# Building a Two-Helix Interface on Penicillin Amidase

## The starting pose

The target is penicillin amidase from the marine cyanobacterium Prochlorococcus, or possibly just one domain of it. The binder is a 78-residue minibinder that lays two helices against it.

Target sequence: MIRSLLLLQLILTSLPVDARPELGVEENKENSTEITRDTEMINLGRDIGWIDATCSWFGWGHLSLENTKTSISVITEEIEKEHGADMYAWVIERTAKRYPSCKLGLPSL

Starting binder sequence: MSEKEKAKRLMQVEYDIYDFMEELIEKKKETDDPEKKERIKKLFDRAFKVALNLLKTPKVEEAEEALEELEKELEEIE

Predicted complex (target, then binder):
């Protein structure tokens, strides 16, 4: 079946190459900045992937709007906290473009 | 133990929860019994909450145990 491809797509779509902010800093190699940046990118990718899954399930009628709003609120709050307001706004705008029906579940900018 | 092993284990349980939720969608399509459909929907909502809690607080062992319980409950429906 193609379930493994959906999981791979979930991971791949959660790691947007063109729009990710520069999170790594090479100014201070002793502080393991490379490791911290890799972890932050992995966490961002996981969060975006779960937003994509949430909106896909909502669009197909498998999630209620209430559960969709709750999930997105939790995840985007984590994104804003860890990655800042610019990434938060980018994720919301990206999600609205990819999943127009999911706009009902997105927080206001 | 290592950070790599922790990350692999976390990623694996996330994949397993996602796979389980997709399986529930397919099993819901396979039955015409409205009571069975409702029980499957409740498992889906519970699995969704397990995934959401895992994202907020990455307690891998708790998520693995919760998923195992959900899998057993699905077997009882089948």
């Amino acid at each position: 079946m193609i379930r493994s491809l959906l999981l791979l797509q979930l991971i791949l779509t959660s790691l947007p190459v063109d729009a990710r902010p520069e999170l790594g800093v090479e100014e201070n190699k002793e502080n393991s900045t490379e490791i911290t940046r890799d972890t932050e990118m992995i966490n961002l990718g996981r969060d975006i992937g779960w937003i994509d899954a949430t909106c896909s399930w909502f669009g197909w009628g498998h999630l209620s709007l209430e559960n969709t709003k709750t999930s997105i609120s939790v995840i985007t709050e984590e994104i804003e906290k860890e990655h800042g307001a610019d990434m938060y706004a980018w994720v919301i705008e990206r999600t609205a473009k990819r999943y127009p029906s999911c706009k009902l579940g997105l927080p206001s900018l | 133990m290592s950070e790599k092993e922790k990350a692999k284990r976390l990623m694996q349980v996330e994949y397993d929860i996602y796979d389980f939720m997709e399986e529930l969608i397919e099993k819901k399509k396979e039955t015409d019994d409205p009571e069975k459909k409702e029980r499957i929907k409740k498992l889906f909502d519970r699995a969704f909450k397990v995934a959401l809690n895992l994202l907020k607080t990455p307690k891998v062992e708790e998520a693995e145990e919760a998923l195992e319980e959900l899998e057993k409950e699905l077997e009882e429906i089948e």

Every structure and every binding outcome described here comes out of a model; nothing was measured, and whether any of these designs really binds is unknown.

In the starting pose, the target's Trp57 sits at the centre. From binder helix 1, Tyr18 and Met21 lie against it, and Glu22 hydrogen-bonds to it. Helix 2 adds Phe44 and Phe48, which also reach the target's Leu63. Further along helix 2, Ala51 and Leu55 meet the target's Trp50, while Leu52 rests on Ser71 and Val74. At one edge, the binder's Glu14 forms a salt bridge with the target's Arg46.

Each variant below is compared with the parent, the best design so far. A variant predicted to bind better becomes the new parent; otherwise the parent stays.

## Helix 1 and its edges

The first mutation is Ile17Phe, on helix 1. With it installed, the binder is predicted to prove equivalent to the parent, which stays. Ile17 makes only marginal contact with the target's Trp50, and Phe17 makes no steady contact at all. The larger ring finds nothing to rest on, so a neutral result is unsurprising.

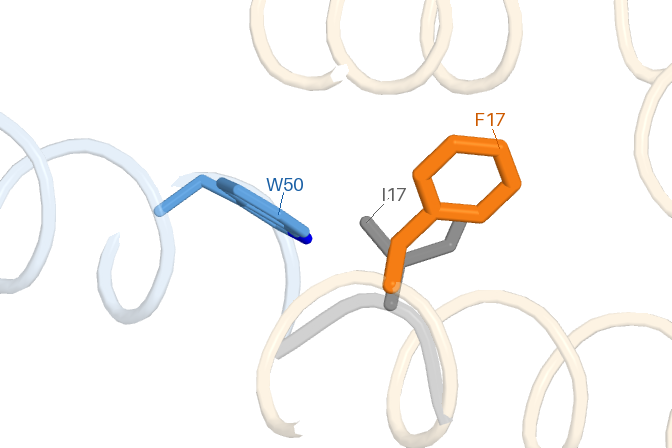
Ile17Phe, with the old side chain in gray, the new one in orange and the target's Trp50 in blue. These views use one predicted model apiece and draw its polar contacts as dashes; the text follows the consensus of the predictions, so the two can differ.

Next comes a pair, Asp19Tyr + Lys56Met, one mutation on each helix. Here's the takeaway: predicted binding deteriorates, and the parent is kept. Asp19 has no steady partner, whereas Tyr19 settles on the target's Leu5. Met56 stays against Val74, just as Lys56 did. Nothing in these contacts explains the loss, and the pairing hides which mutation is responsible.

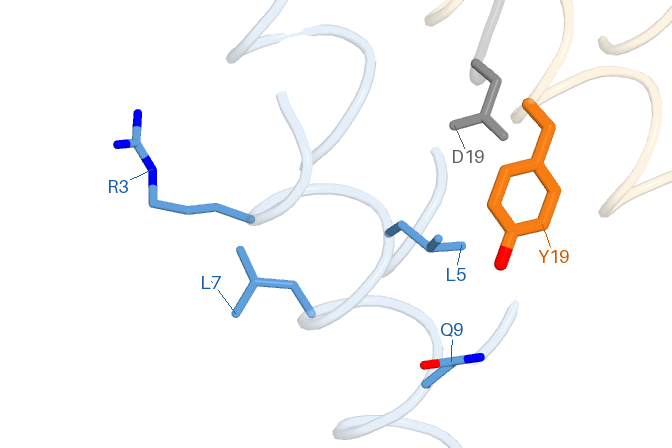
Asp19Tyr beside the target's Arg3, Leu5, Leu7 and Gln9.

It is Tyr15Phe + Tyr18Phe that is evaluated next, and the result is predicted to be a looser binder than the parent, which remains in place. Both mutations remove a hydroxyl and keep the ring. Phe15 loses Tyr15's faint contact with Leu7. Phe18 keeps Trp57 but trades Leu6 and Ala53 for Leu5 and Leu8 as the pose shifts. Glu14 no longer lies against Arg46, though Leu55 now does. Neither tyrosine had a hydrogen bond to the target to lose, so the cause stays open.

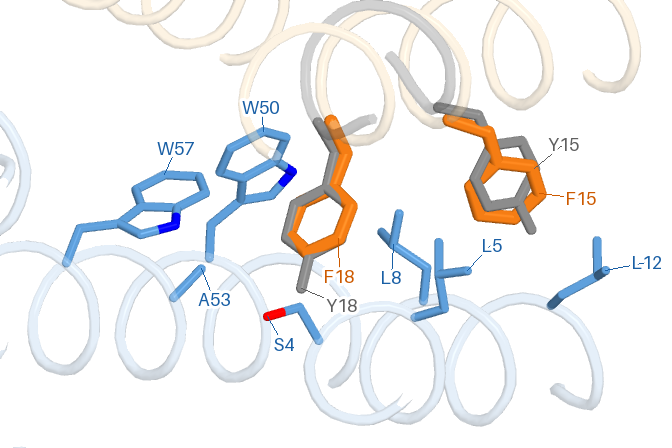
Tyr15Phe and Tyr18Phe among the target's Ser4, Leu5, Leu8, Leu12, Trp50, Ala53 and Trp57.

## Trp57 and Arg46

Met21Val + Phe44Leu trims both helices where they meet Trp57. This variant is likely to bind the target far less avidly than the parent, according to the prediction, so the parent stands. Met21 covers Trp57, and Phe44 spans Trp57, His62 and Leu63. With the shorter side chains, the model no longer settles on a reliable pose. A likely reason is lost nonpolar surface around the tryptophan, though the two mutations can't be separated.

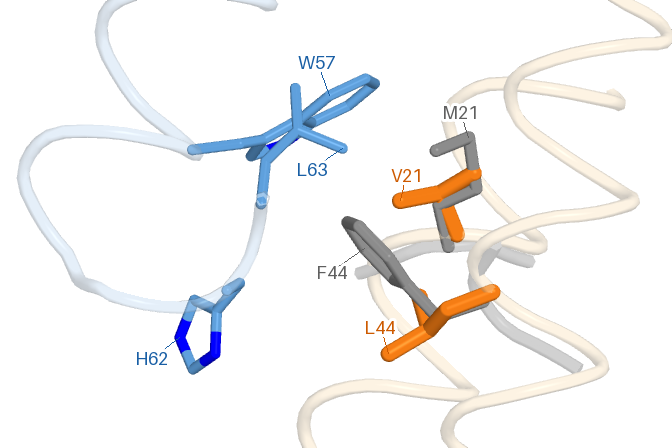
Met21Val and Phe44Leu facing the target's Trp57, His62 and Leu63.

Tyr15Trp + Glu22Ala enlarges one helix 1 side chain and cuts back another. With both installed, the binder is predicted to prove far inferior, and the parent is unchanged. Tyr15 only grazes Leu7, but Glu22 hydrogen-bonds to Trp57, something alanine's side chain cannot do. That loss may contribute, as may the bulk of Trp15. The predicted pose is too uncertain to say more.

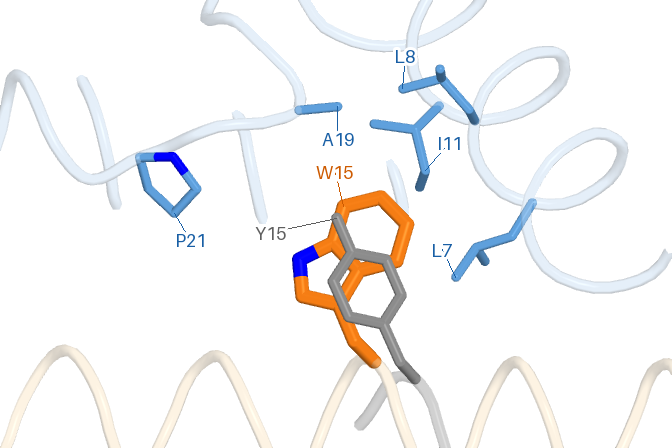
Tyr15Trp near the target's Leu7, Leu8, Ile11, Ala19 and Pro21.

Glu14Val acts alone, at the salt bridge. Here's the takeaway: predicted binding deteriorates severely, and the parent holds its place. Glu14 both pairs with the positive charge of Arg46 and lies against its side chain. Valine is uncharged and cannot make that pairing, which probably matters in this pose. No trustworthy placement emerges for the variant.

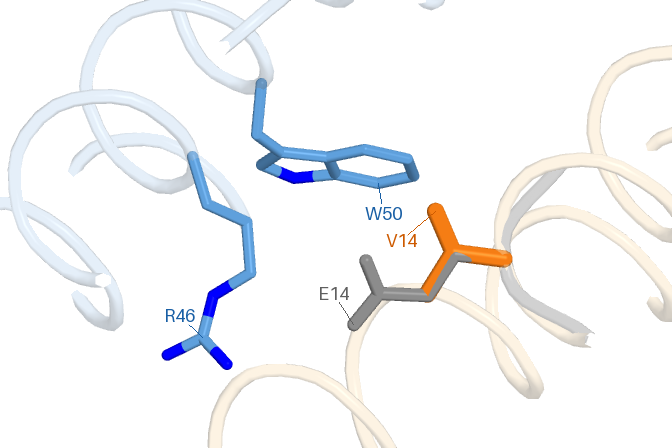
Glu14Val opposite the target's Arg46 and Trp50.

## Helix 2 and the Gly61–Ser64 loop

It is Leu52Phe, a single mutation on helix 2, that is evaluated now, and the result is predicted to be a tighter binder than the parent. It becomes the new parent. Leu52 touches Ser71 and Val74; Phe52 holds both and adds Trp50 and Ile75. The larger aromatic side chain plausibly fills this groove better.

The pose shifts too. Lys28 now hydrogen-bonds to the backbone of the target's Gly61, and Asp45 to both the side chain and backbone of Ser64. Glu14 gives up Arg46, and Glu22 gives up its hydrogen bond to Trp57.

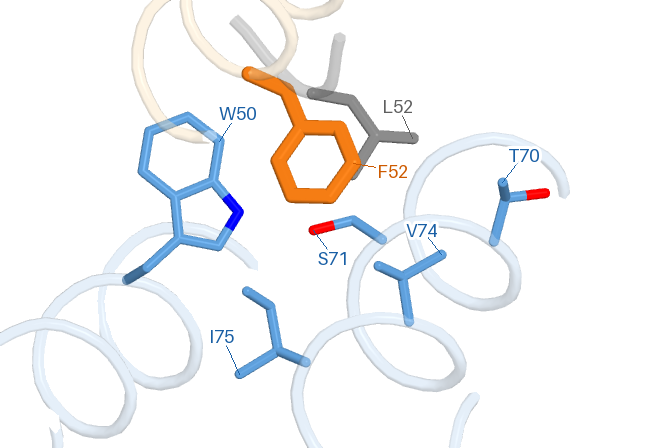
Leu52Phe against the target's Trp50, Thr70, Ser71, Val74 and Ile75.

Asp45Glu + Ala51Asp tests the loop contact together with a small residue facing Trp50. The variant is likely to bind the target far less avidly than the parent in this prediction, and is dropped. In the parent, Asp45's side chain hydrogen-bonds to Ser64 and Asn67, while its backbone makes another hydrogen bond to Asn67. Ala51 sits flat against Trp50. Glu45 is longer, and Asp51 puts a charge beside an aromatic ring. Either could hurt, but no dependable pose shows which does.

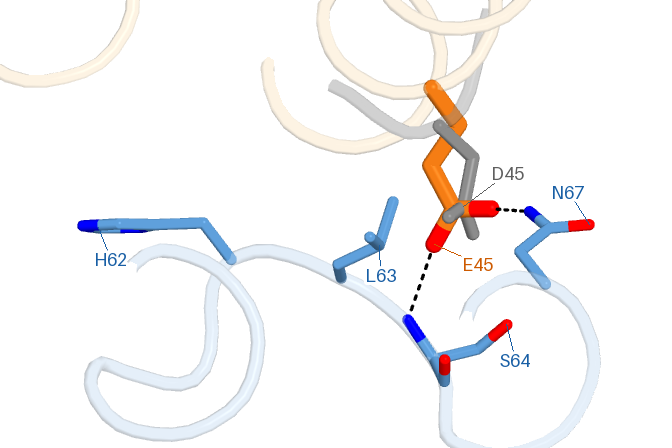
Asp45Glu at the target's His62, Leu63, Ser64 and Asn67.

Lys29Asp + Leu55Tyr pairs a charge reversal at the rim of helix 1 with a new aromatic on helix 2. With both installed, the binder is predicted to prove superior, and it becomes the parent. Lys29 had only slight contact with Met1, and Asp29 has none that lasts. Tyr55 keeps Leu55's place against Arg46 and Trp50 and adds hydrogen bonds to Asp47, through both its side chain and its backbone. Those new bonds are the likelier source of the gain, but Lys29Asp is never tested separately. Tyr18 also moves, leaving Trp50 and Trp57 and gaining Ile11.

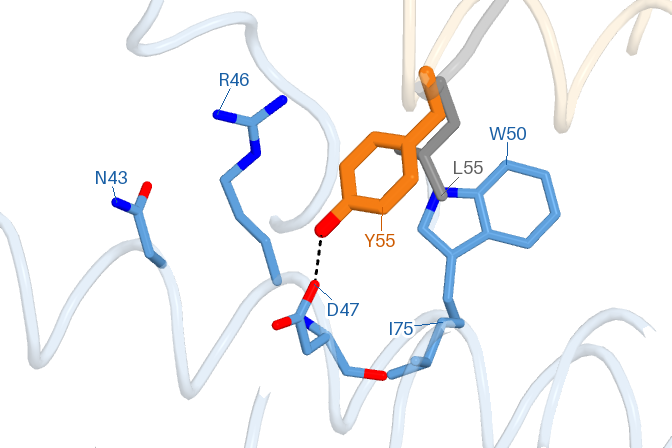
Leu55Tyr beside the target's Asn43, Arg46, Asp47, Trp50 and Ile75.

Asp45Gln + Phe52Leu returns to two positions already seen. Here's the takeaway: predicted binding deteriorates sharply, and the parent stays. Gln45 loses all of Asp45's steady contacts, and Leu52 keeps only Val74. Glu14 regains its salt bridge with Arg46 and Glu22 its hydrogen bond to Trp57, but Lys28 lets go of Gly61. The restored contacts evidently don't compensate. Lost polar contacts at 45 and lost aromatic surface at 52 are both plausible causes.

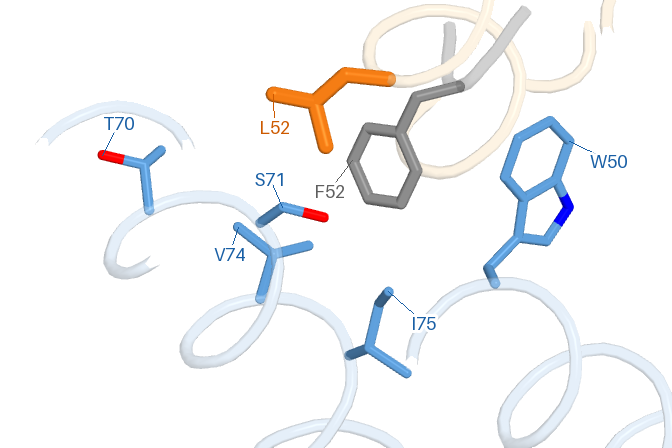
Phe52Leu against the target's Trp50, Thr70, Ser71, Val74 and Ile75.

## Between the N-terminal segment and the tryptophans

It is Tyr18Met, alone, that is evaluated here, and the result is predicted to be a far looser binder than the parent, which is retained. Tyr18 lies against the target's Leu7, Leu10 and Ile11. Met18 swings to Trp50 and Trp57 instead and abandons all three. The pose shifts, Glu14 recovers Arg46, and Met11 loses Pro16. Methionine is nonpolar but lacks an aromatic ring, which may be what this spot misses.

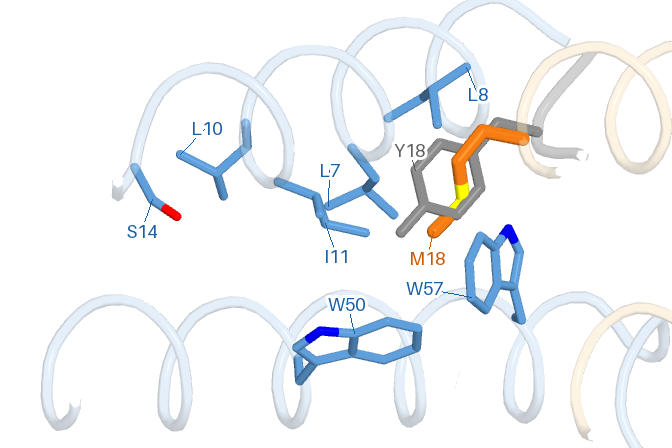
Tyr18Met among the target's Leu7, Leu8, Leu10, Ile11, Ser14, Trp50 and Trp57.

Tyr18Phe + Phe48Tyr removes a hydroxyl from helix 1 and adds one to helix 2. The variant is likely to bind the target more avidly than the parent, the model suggests, and it takes over as parent. Phe18 keeps Leu7, Leu10 and Ile11 and also reaches Trp50 and Trp57. Tyr48 retains all of Phe48's contacts, from Trp50 to Ser71, and its hydroxyl allows new hydrogen bonds to Thr54 and Ser71. Both changes look favorable, but their shares cannot be divided.

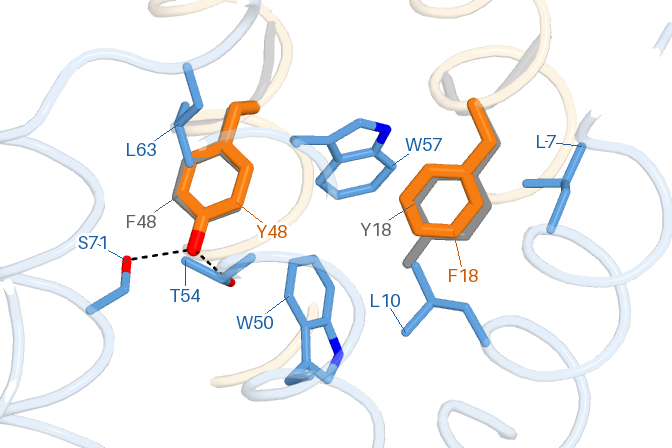
Tyr18Phe and Phe48Tyr with the target's Leu7, Leu10, Trp50, Thr54, Trp57, Leu63 and Ser71.

## The charged rim, the loop and the centre of helix 2

Ala7Asp + Glu22Lys changes charge along helix 1. With both installed, the binder is predicted to prove equivalent, so the parent remains. Neither residue at position 7 touches the target steadily. Glu22 has only a light contact with Met1, which Lys22 loses. The pose shifts, but so little was at stake at these positions that the even result makes sense.

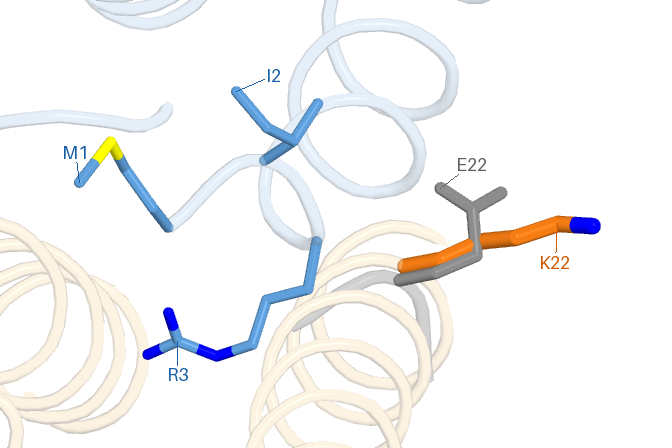
Glu22Lys near the target's Met1, Ile2 and Arg3.

Glu26Lys + Lys56Arg works on both helices. Here's the takeaway: predicted binding holds steady, and the parent is kept. Lys26 gains just a faint touch on Met1. Lys56 pairs with the target's Glu78, while Arg56 pairs with Asp47. One salt bridge replaces another, with positive charge preserved, which fits the lack of change.

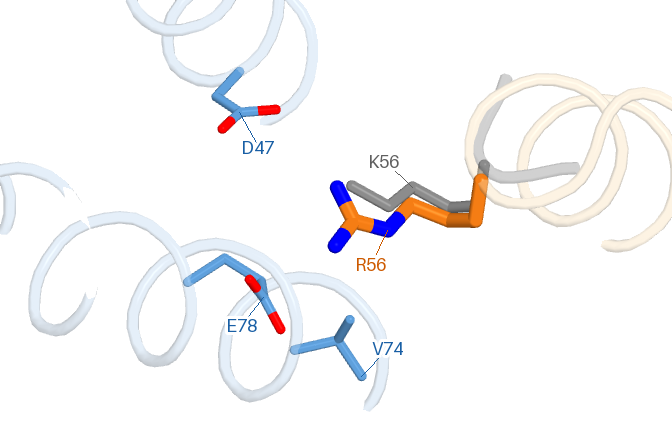
Lys56Arg near the target's Asp47, Val74 and Glu78.

It is Glu22Ala + Tyr48Phe that is evaluated next, and the result is predicted to be a far looser binder than the parent, which stays. Ala22 loses a weak contact with Met1. Phe48 keeps most of the surrounding surface but loses Thr54 altogether, along with the hydrogen bond to Ser71. Without its hydroxyl, phenylalanine cannot replace those bonds. That probably contributes, though Glu22Ala may too.

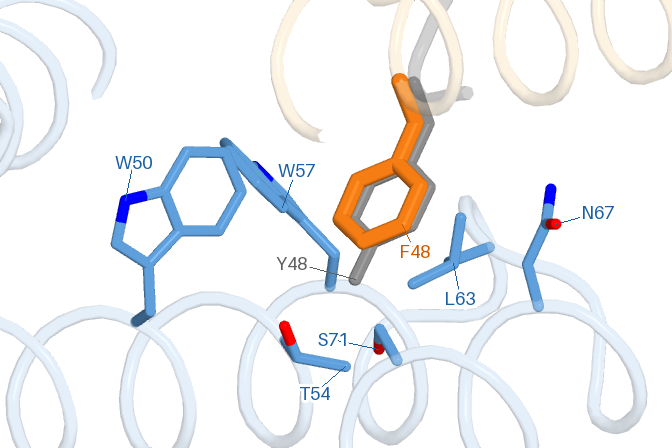
Tyr48Phe among the target's Trp50, Thr54, Trp57, Leu63, Asn67 and Ser71.

Glu22Asp + Asp45Asn makes two conservative swaps. The variant is likely to bind the target about as well as the parent, by prediction, and the parent is not replaced. Asp22 gains hydrogen bonds to Ser4 and to the backbone of Leu5. Asn45 keeps hydrogen bonds to Ser64 and Asn67 and adds one to the backbone of His62. Lys28, however, loses Gly61. Asparagine matches aspartate in size and stays polar, which may be why the loop contact survives.

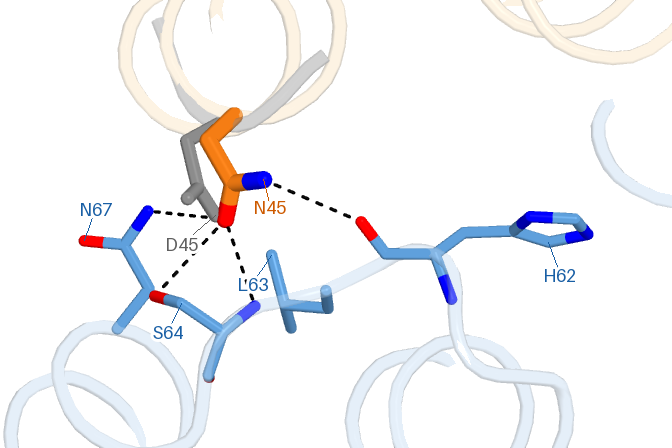
Asp45Asn at the target's His62, Leu63, Ser64 and Asn67.

Glu26Lys now appears by itself. With it installed, the binder is predicted to prove equivalent, and the parent stays. Lys26 again only brushes Met1. Lys56 gains a salt bridge with Asp47, yet the prediction doesn't improve, and the contacts don't show why.

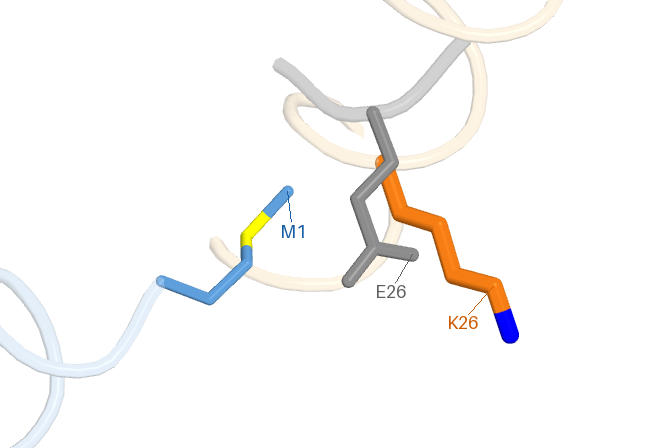
Glu26Lys beside the target's Met1.

## The final interface

The overall best is the parent created by Tyr18Phe + Phe48Tyr. It also carries Leu52Phe, Lys29Asp and Leu55Tyr, and is predicted to bind far better than the starting design.

Final binder sequence: MSEKEKAKRLMQVEYDIFDFMEELIEKKDETDDPEKKERIKKLFDRAYKVAFNLYKTPKVEEAEEALEELEKELEEIE

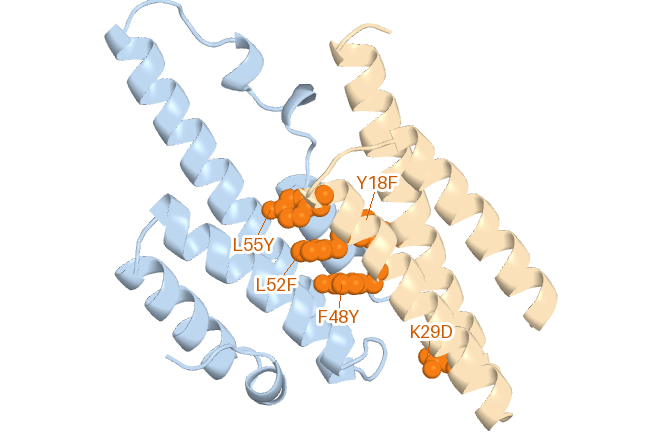
The whole final complex, target pale blue and binder pale orange, with the side chains that differ from the start as orange spheres.

## What this target wants from a binder

The predictions favor broad aromatic side chains along helix 2. Position 52 is the clearest case: Phe beats Leu there on its own. Phe44 seems worth keeping at Trp57, though its replacement was tested only alongside Met21Val. At positions 48 and 55, tyrosine combines ring surface with hydrogen bonds, and both look valuable, with the caution that each came with a partner mutation.

Position 18 wants an aromatic ring facing the target's N-terminal segment. Met fails there alone; Phe does well in the later pose but not in the earlier one, where it came with Tyr15Phe.

Position 45 favors a short polar side chain for the Ser64–Asn67 region. Asp and Asn both serve, while the longer Glu and Gln appear only in much weaker variants, each with a second change. Ala51 is best left small and nonpolar against Trp50, again a tentative lesson.

Charge depends on context. Glu14 matters in the starting pose, yet the final one does without its salt bridge to Arg46. Position 56 accepts Lys or Arg near Asp47 and Glu78. Position 22 tolerates Asp or Lys, but Ala appears only in variants that fare far worse, never alone. Position 26 can change without predicted benefit. Above all, avoid thinning the aromatic core to gain contacts at the rim.